# Side-chain replacements in an antibody Fv against a NUDIX hydrolase

Target, a NUDIX hydrolase from Actinomycetes: MPKAAIMVVLDGLGNVLMMWRHRFIIDRWVWELPGGYVDPDEDPAITAAREVEEETGWRPRDVRPLGSFQPSVGTTDAENLLYVAMGADHIGDPVDINEAERVRWIPLASVRDRMARGEIVGAASQVALLHVLAYPPT

Starting Fv, numbered sequentially along each chain: VH: QITLKESGPTLVKPTQTLTLTCTFSGFSLSTPGTGVSWIRQPPGKALEWLASIFSDNKQDNNPSLKSRLTVTKDTSKNQVVLTMTNMDPVDTATYYCARVLDPRGGTEYLDVWGQGTLVTVSS VL: DIQMTQSPSSLSTSVGDRVTITCRASQGVYNFLAWYQQKPGKAPKLLIYAADKLQSGVASRFSGSGSGTDFTFTISSLQPEDVATYFCQQSENFSYTFGQGTKLEIK

Predicted starting complex, target first:
């Protein structure tokens, strides 16, 4: 299975870059971290940074590994690689985004409440955000 | 100096379509995080947001009116156009356009407003 | 749909008094809240954004506070030119809703 790379992009002002998108299978609008599948011959950190730029229009800076996890270790080998970026530059409009989707800088302080309200449901998004909340990067 | 001005018909008959144009100066819809919103206020009543359109072409519409609203922009002319179908006497209101800013964090706010135009819907 | 309820609906007080107006959201809106002033026959004017940030060019007697569901707007010392209707507005869910307004008058 191709690995997935997911990025927590922080602005240094207490906010994280997220996407508001519709998930067809659950028929819900949710906040998710940007990311995508890793190309077999590419550094996963480079893939993650490229996906962030394409989906959000922001180019991450100072990318660091955050960890990894297996969402269904008992049934599927589908590793998720997690990264954090310490800053980002606004390059322009996102080139790979649905017309109805939104990109927003979300206060980190709101993330736990948004999880409790069902606005953040994806495993990679929850794991990465909870990691950053438990172990704030410096 | 930032200004916005609403123009269009002041009297519309029930079932007709209203088209209003917002012409603005002093800012551009090519600036990231900048948009134009339409808001209305029935006489003596609260403000009601209708729709917003941003520099990146994202649009937000009041869900209760979504099927009746179309918003378009012409960045080269500094114009935003609101179209609202199937007008009814309850739609009688002063219609405003305003600049909306959303630089970060989702604290979208309407910092400069046009003077408004009263649209009366009656037979 | 997030409803904004203002209290009181009208208020009559004296020049120099402290004025307090409250706004309650039907669900949490974090700090995604703004306050506007509207004089009769005029467009609204932005006073406060992000719950507590004073807009440029607005007098320092105006302030805002609160987060989540409960917000307060204060005029520290009422002036004659502050006679107006005041509205709160939330922007948390990509859909803006305004409070019904508080009409402020001088005795």
């Amino acid at each position: 299975m191709p690995k997935a790379a997911i990025m927590v992009v922080l602005d240094g002002l207490g906010n994280v870059l997220m996407m508001w998108r519709h998930r067809f299978i659950i028929d819900r609008w949710v906040w998710e971290l940007p990311g995508g599948y890793v190309d077999p011959d590419e550094d996963p950190a480079i893939t993650a940074a490229r996906e962030v730029e394409e989906e959000t229009g922001w180019r991450p800076r100072d990318v660091r590994p955050l960890g990894s996890f297996q969402p269904s270790v008992g049934t599927t080998d589908a590793e998720n690689l997690l990264y954090v970026a310490m800053g980002a530059d606004h390059i322009g409009d996102p080139v790979d985004i649905n017309e109805a989707e939104r990109v927003r800088w979300i206060p980190l302080a709101s993330v736990r409440d948004r999880m409790a309200r069902g606005e953040i449901v994806g495993a990679a998004s929850q794991v990465a955000l909870l990691h950053v909340l438990a172990y704030p990067p410096t | 100096q930032i200004t916005l001005k609403e123009s269009g018909p002041t009297l519309v008959k029930p079932t007709q379509t209203l088209t209003l144009t917002c012409t603005f100066s002093g800012f551009s819809l090519s600036t990231p995080g900048t948009g134009v919103s339409w808001i209305r206020q029935p006489p003596g009543k609260a403000l009601e947001w209708l729709a917003s359109i941003f520099s990146d072409n994202k649009q937000d519409n009041n869900p209760s009116l979504k099927s009746r609203l179309t918003v378009t922009k012409d960045t080269s002319k500094n114009q935003v156009v609101l179209t609202m179908t199937n007008m009814d006497p309850v739609d009688t209101a002063t219609y405003y356009c305003a600049r909306v800013l959303d630089p970060r964090g989702g604290t979208e706010y309407l910092d400069v407003w046009g003077q408004g135009t009263l649209v009366t819907v009656s037979s | 749909d997030i409803q904004m309820t203002q209290s009181p609906s009208s208020l009559s007080t004296s020049v120099g008094d402290r004025v307090t107006i409250t706004c309650r959201a039907s669900q949490g809106v974090y700090n995604f809240l703004a306050w506007y002033q509207q004089k009769p026959g005029k467009a609204p004017k932005l006073l406060i954004y992000a719950a507590d940030k004073l807009q440029s060019g607005v007098a320092s007697r105006f302030s805002g506070s609160g987060s989540g569901t409960d917000f307060t707007f204060t005029i520290s010392s009422l002036q004659p030119e502050d006679v107006a209707t005041y509205f709160c507005q939330q922007s948390e869910n990509f859909s803006y809703t305004f409070g019904q307004g508080t009409k402020l008058e001088i005795k």

All structures and binding outcomes described here were computed, not measured.

## VH Q59L

The VH Q59L mutant roughly matched the starting design in predicted affinity. Leucine only grazed target Arg102, losing the glutamine's backbone hydrogen bond, and VL Gly28 and VL Glu92 released target Arg117. These contacts seemed dispensable. The starting design remained the reference, the best design so far.

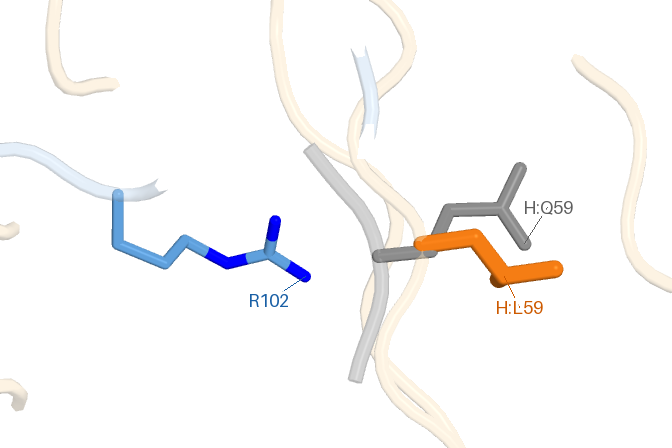
VH Q59L beside target Arg102, with the old side chain gray, the new one orange and the target blue. Here and below, any dashes link polar atoms that lie close in one sampled model; some don't hold up in repeat predictions, and the text doesn't count them.

## VL E92Y

According to the model, VL E92Y probably lowered affinity. In CDR-L3, VL Glu92 had formed salt bridges with target Arg114 and Arg117, despite lying near target Glu119. The mutant could not be placed reliably, plausibly because neutral tyrosine cannot form those bridges.

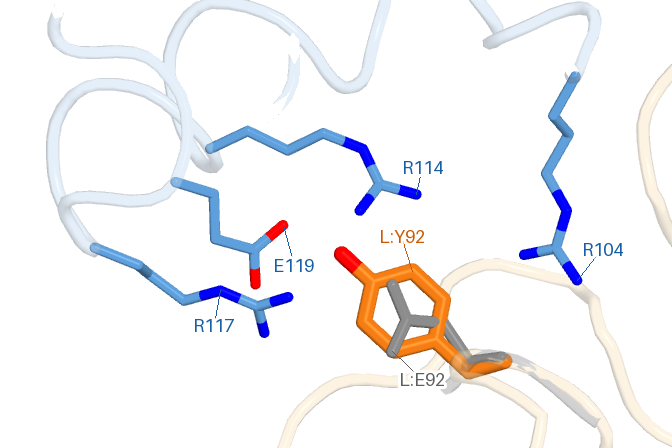
VL E92Y laid onto the earlier pose, with target Arg104, Arg114, Arg117 and Glu119.

## VH D60Y + VH R104F + VL Q27Y

Set against the reference, this mutant was inferior in predicted binding. Aromatic rings replaced the salt-bridge partners of target Arg102 (VH Asp60) and Asp11 (VH Arg104), while VL Gln27 had scarcely reached the target. No dependable complex emerged, and no single replacement could be blamed.

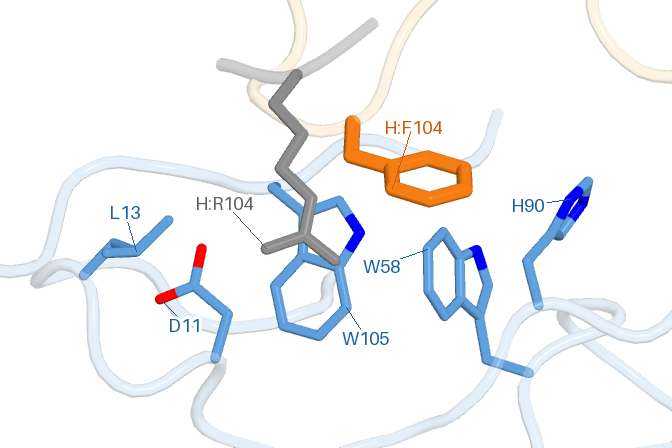
VH R104F near target Asp11 and Trp105.

## VH D56G + VL F94Y

For this pair, the predicted outcome was a large loss of affinity. VH Asp56 had rested against target Asp93, and VL Phe94 against target Trp20, Trp31, Arg102 and Arg104. An added hydroxyl might fit that pocket poorly, or glycine might loosen CDR-H2, but the mutant's placement was too uncertain to tell.

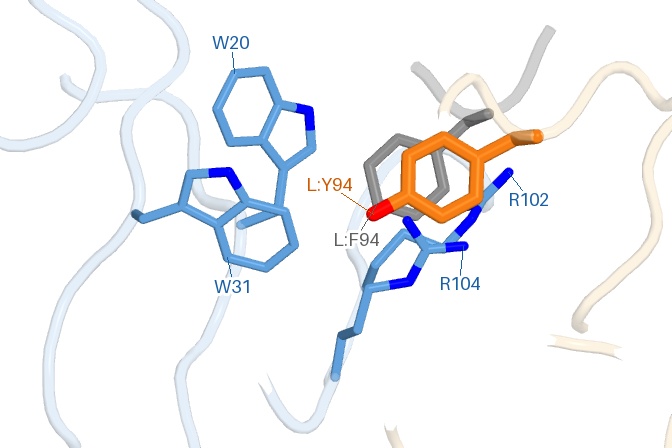
VL F94Y among target Trp20, Trp31, Arg102 and Arg104.

## VH P32L + VH G105L + VL E92I

The computed change in binding was a steep decrease. VH Pro32 had touched target His90, and VH Gly105 had paired backbone to backbone with target Trp105. No reliable binding mode was found. Removing the charge of VL Glu92 may again have contributed.

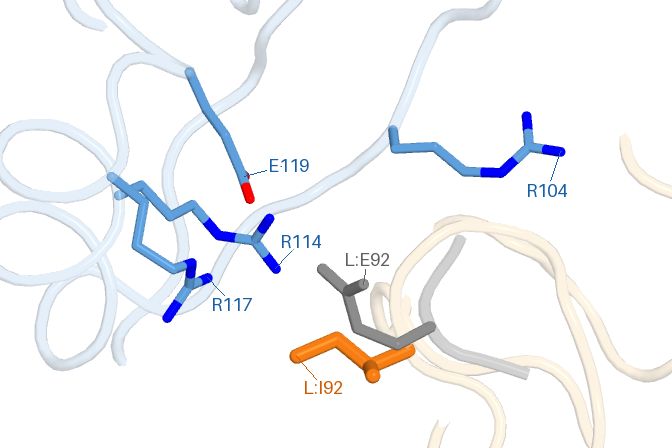
VL E92I with target Arg104, Arg114, Arg117 and Glu119.

## VH G105S

With VH G105S, the Fv was expected to bind much like the reference. Serine lost the backbone bond to target Trp105 and only brushed the surface. Elsewhere, VH Pro32 gained contact with target Gly92, while VL Glu92 lost its bridge to target Arg117. The replacement was not kept.

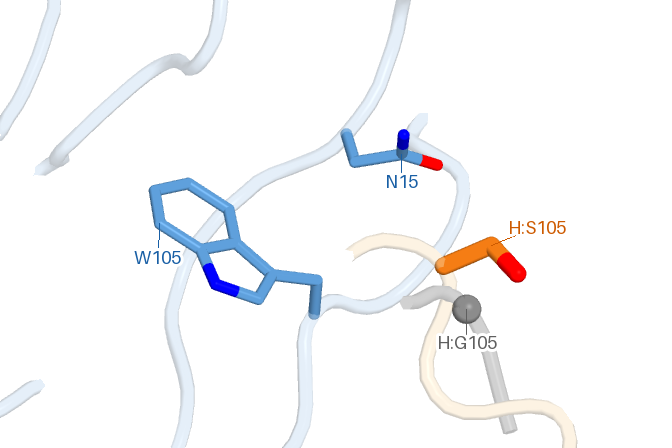
VH G105S beside target Asn15 and Trp105.

## VH K58N + VH R104N + VL E92Q

This mutant showed a large loss of predicted affinity. VH Lys58 had hydrogen-bonded to the backbone of target Asn98, Glu99 and Glu101, and the other two residues had formed salt bridges. The model could not settle on a complex, suggesting that neutral amides could not replace all these charges at once.

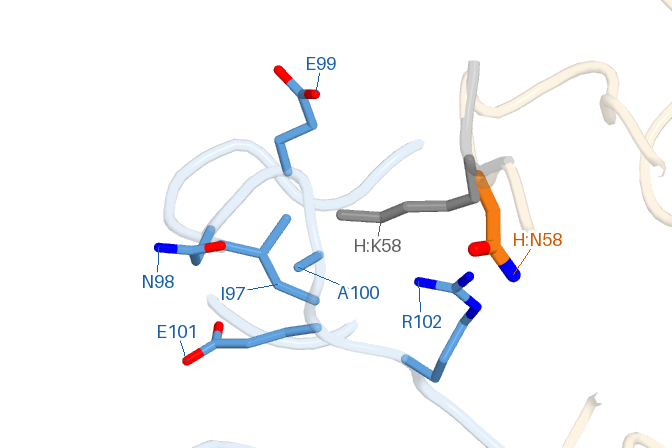
VH K58N laid onto the earlier pose, alongside target Ile97 to Arg102.

## VH G106E + VL Y30N

The model indicated that this pair probably lowered affinity. VH Gly106 had made little contact, whereas VL Tyr30 had lain along target helix residues Ser110, Arg114 and Arg117 and hydrogen-bonded to target Asp113. Asparagine would cover less of that helix, although the mutant's geometry was uncertain and the glutamate may also have mattered.

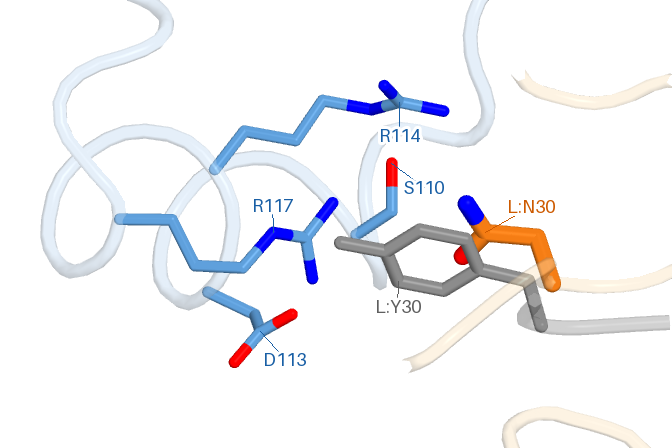
VL Y30N with target Ser110, Asp113, Arg114 and Arg117.

## VH G106Y + VL S91D

Compared with the reference, this mutant was superior in predicted binding. Where glycine had offered no side chain, VH Tyr106 hydrogen-bonded to target Asp11 and leaned on target Asn15 and Trp105. VL Asp91 kept serine's backbone bond to target Arg104 and added a salt bridge to it. Target Arg102 also exchanged its bond to VH Gln59 for contacts with VH Phe54 and VH Glu108. Either replacement could explain the gain, and both were carried into the new reference.

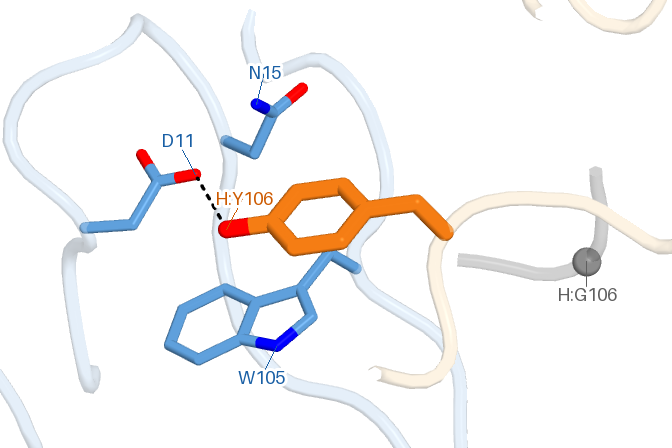
VH G106Y with target Asp11, Asn15 and Trp105, the old binder laid onto the new pose.

## VL Y30R

For VL Y30R, the predicted outcome was a large loss of affinity. The tyrosine had covered the target helix and hydrogen-bonded to its Asp113 and Arg117. Arginine gave no trustworthy complex, perhaps because it removed the ring and brought positive charge close to target Arg114 and Arg117.

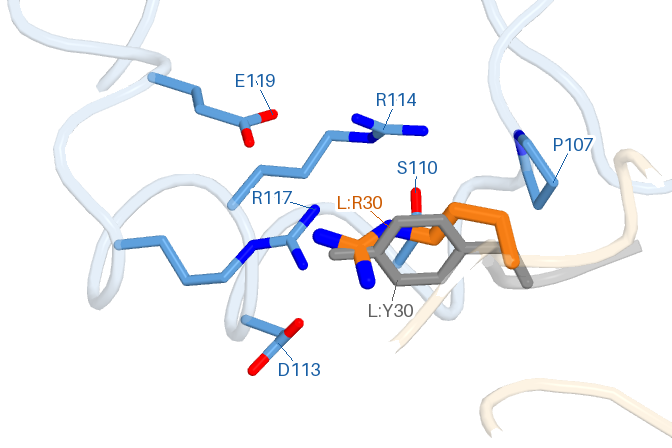
VL Y30R laid onto the earlier pose, near target Asp113, Arg114 and Arg117.

## VH P103I + VH Y106R

The computed change in binding was negligible. VH Arg106 replaced tyrosine's hydrogen bond to target Asp11 with a salt bridge and still lay against target Trp105. VH Pro103 had only skimmed target His90, and isoleucine found no lasting partner. Neither replacement was kept.

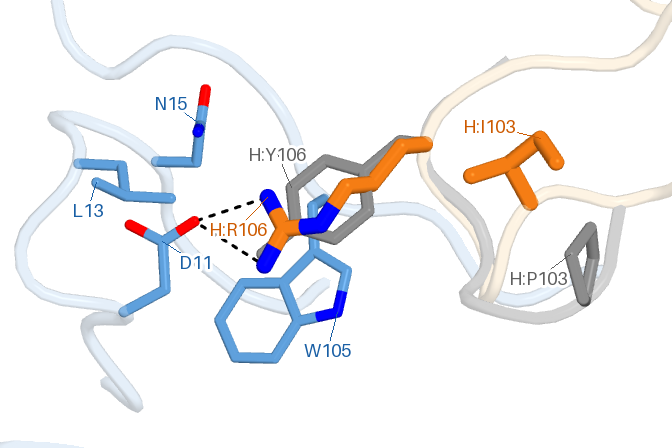
VH P103I + VH Y106R with target Asp11, Leu13, Asn15 and Trp105.

## VH K58E

With VH K58E, the Fv was predicted to bind more loosely. In the reference, this CDR-H2 lysine bonded to the backbone of target Ala100 and rested against target Glu101. Glutamate lost the bond and stayed beside that acid, probably causing repulsion. CDR-L1 also lost contacts with target Arg117.

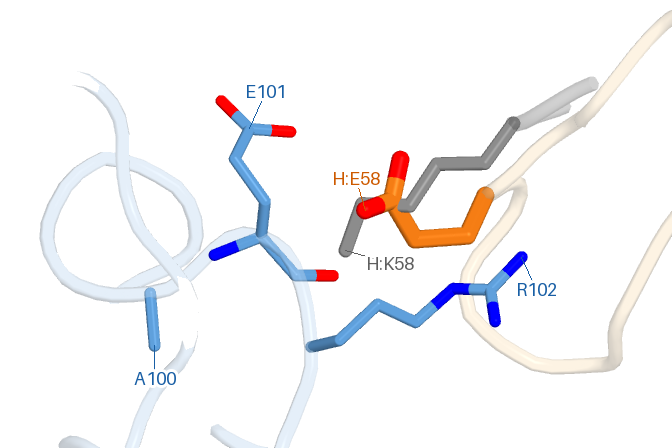
VH K58E beside target Ala100, Glu101 and Arg102.

## VH K58R + VH G105R + VL F94E

This mutant suffered a large loss of predicted affinity and could not be positioned with confidence. VH Arg58 conserved the charge, but VH Arg105 added bulk where the backbone met target Trp105, and VL Glu94 removed the ring that had touched target Trp20 and Trp31. Their effects could not be separated.

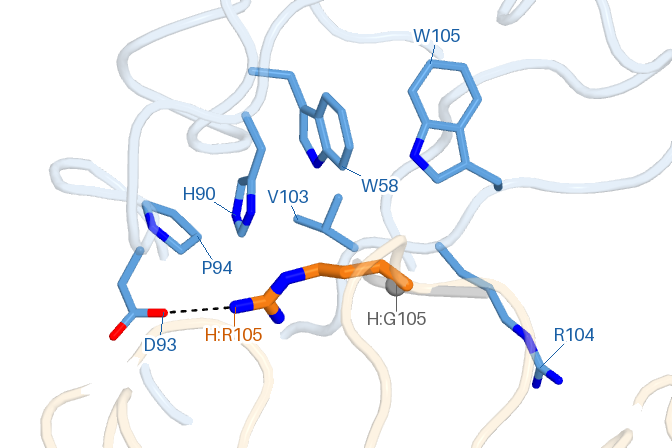
VH G105R near target Trp58, His90, Val103 and Trp105.

## VH Y106R

According to the model, VH Y106R alone probably left affinity unchanged. Arginine again bridged to target Asp11 and lay on target Trp105, this time adding a backbone bond to target Arg104. Both tyrosine and arginine combine a flat surface with a hydrogen-bond donor, which may explain the tie. The reference kept tyrosine.

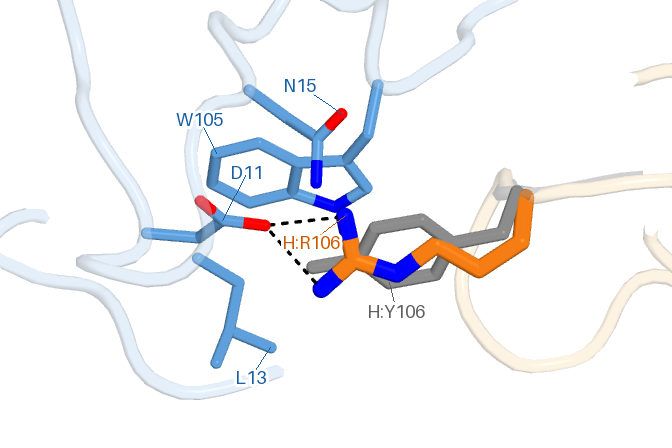
VH Y106R with target Asp11, Leu13, Asn15 and Trp105.

## VH G105N

Set against the reference, VH G105N was far superior in predicted binding. Asparagine preserved glycine's backbone pairing with target Trp105, added a hydrogen bond to target Trp58 and nestled against target Val103. Serine had done none of this in the earlier background, so reach and geometry seemed to matter beyond polarity alone. This mutant became the reference.

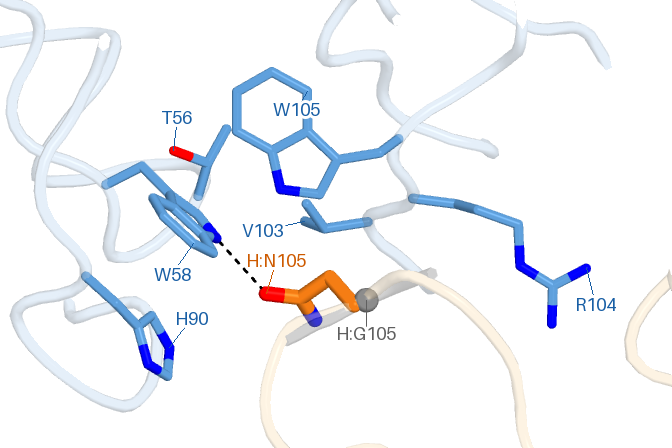
VH G105N among target Trp58, Val103 and Trp105.

## VH P32S + VH F54W + VH R104N

For this mutant, the predicted outcome was a gain of affinity. VH Ser32 hydrogen-bonded to target Asp93, which proline had merely touched. VH Trp54 made less contact with target Arg102 than phenylalanine had. VH Arg104 no longer bridged to target Asp11 in the reference, so its charge may have become dispensable. Asparagine retained its contacts with target Trp58 and Trp105 and added a hydrogen bond to target His90.

Elsewhere, VL Phe32 gained contact with target Pro107, VH Ser55 and VH Asp56 released target Asp93, and VH Asp102 lost its bridge to target Arg102. No replacement could be credited alone, and all three were kept.

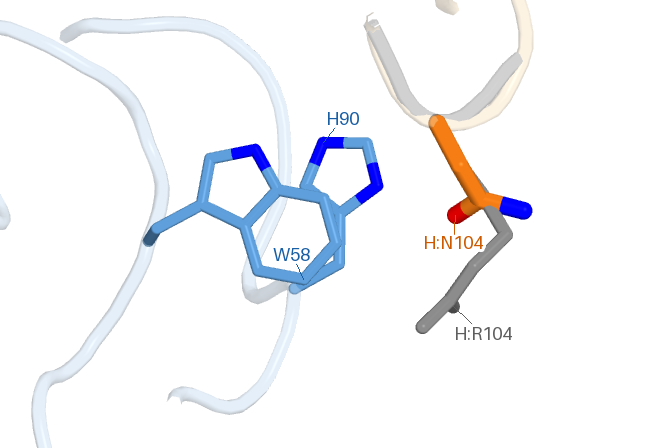
VH R104N beside target Trp58 and His90.

## The final design and the target's preferences

The best design overall: VH: QITLKESGPTLVKPTQTLTLTCTFSGFSLSTSGTGVSWIRQPPGKALEWLASIWSDNKQDNNPSLKSRLTVTKDTSKNQVVLTMTNMDPVDTATYYCARVLDPNNYTEYLDVWGQGTLVTVSS VL: DIQMTQSPSSLSTSVGDRVTITCRASQGVYNFLAWYQQKPGKAPKLLIYAADKLQSGVASRFSGSGSGTDFTFTISSLQPEDVATYFCQQDENFSYTFGQGTKLEIK

It carried VH P32S + F54W + R104N + G105N + G106Y and VL S91D. Its interface was modelled with confidence, and its predicted binding was far better than that of the starting Fv.

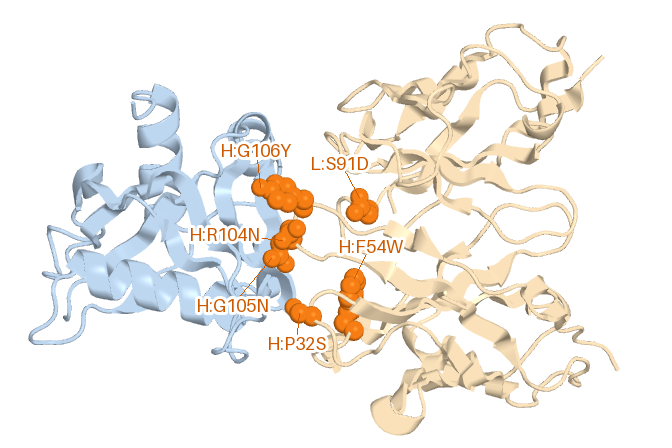
The final complex, with the target pale blue, the binder pale orange and the changed side chains as orange spheres.

The predictions favored a CDR-H3 that paired with the target strand at Trp105 and added hydrogen bonds around it. VH Asn105 was the clearest single gain, while either tyrosine or arginine at VH 106 could engage target Asp11 and Trp105. Polar VH Ser32 and VH Asn104 were supported only as part of a group.

The target's arginines favored acidic partners: VL Glu92 for Arg114 and Arg117 and, on less direct evidence, VL Asp91 for Arg104, with VH Asp60 and VH Glu108 for Arg102. Aromatic packing came from VL Tyr30 on the helix and VL Phe94 against target Trp20 and Trp31.

The predictions argued against arginine at VL 30, glutamate at VH 58 and loss of the acid at VL 92. Replacing VL Phe94, or placing leucine or arginine at VH 105, also looked unfavorable, although these were tested only in combinations.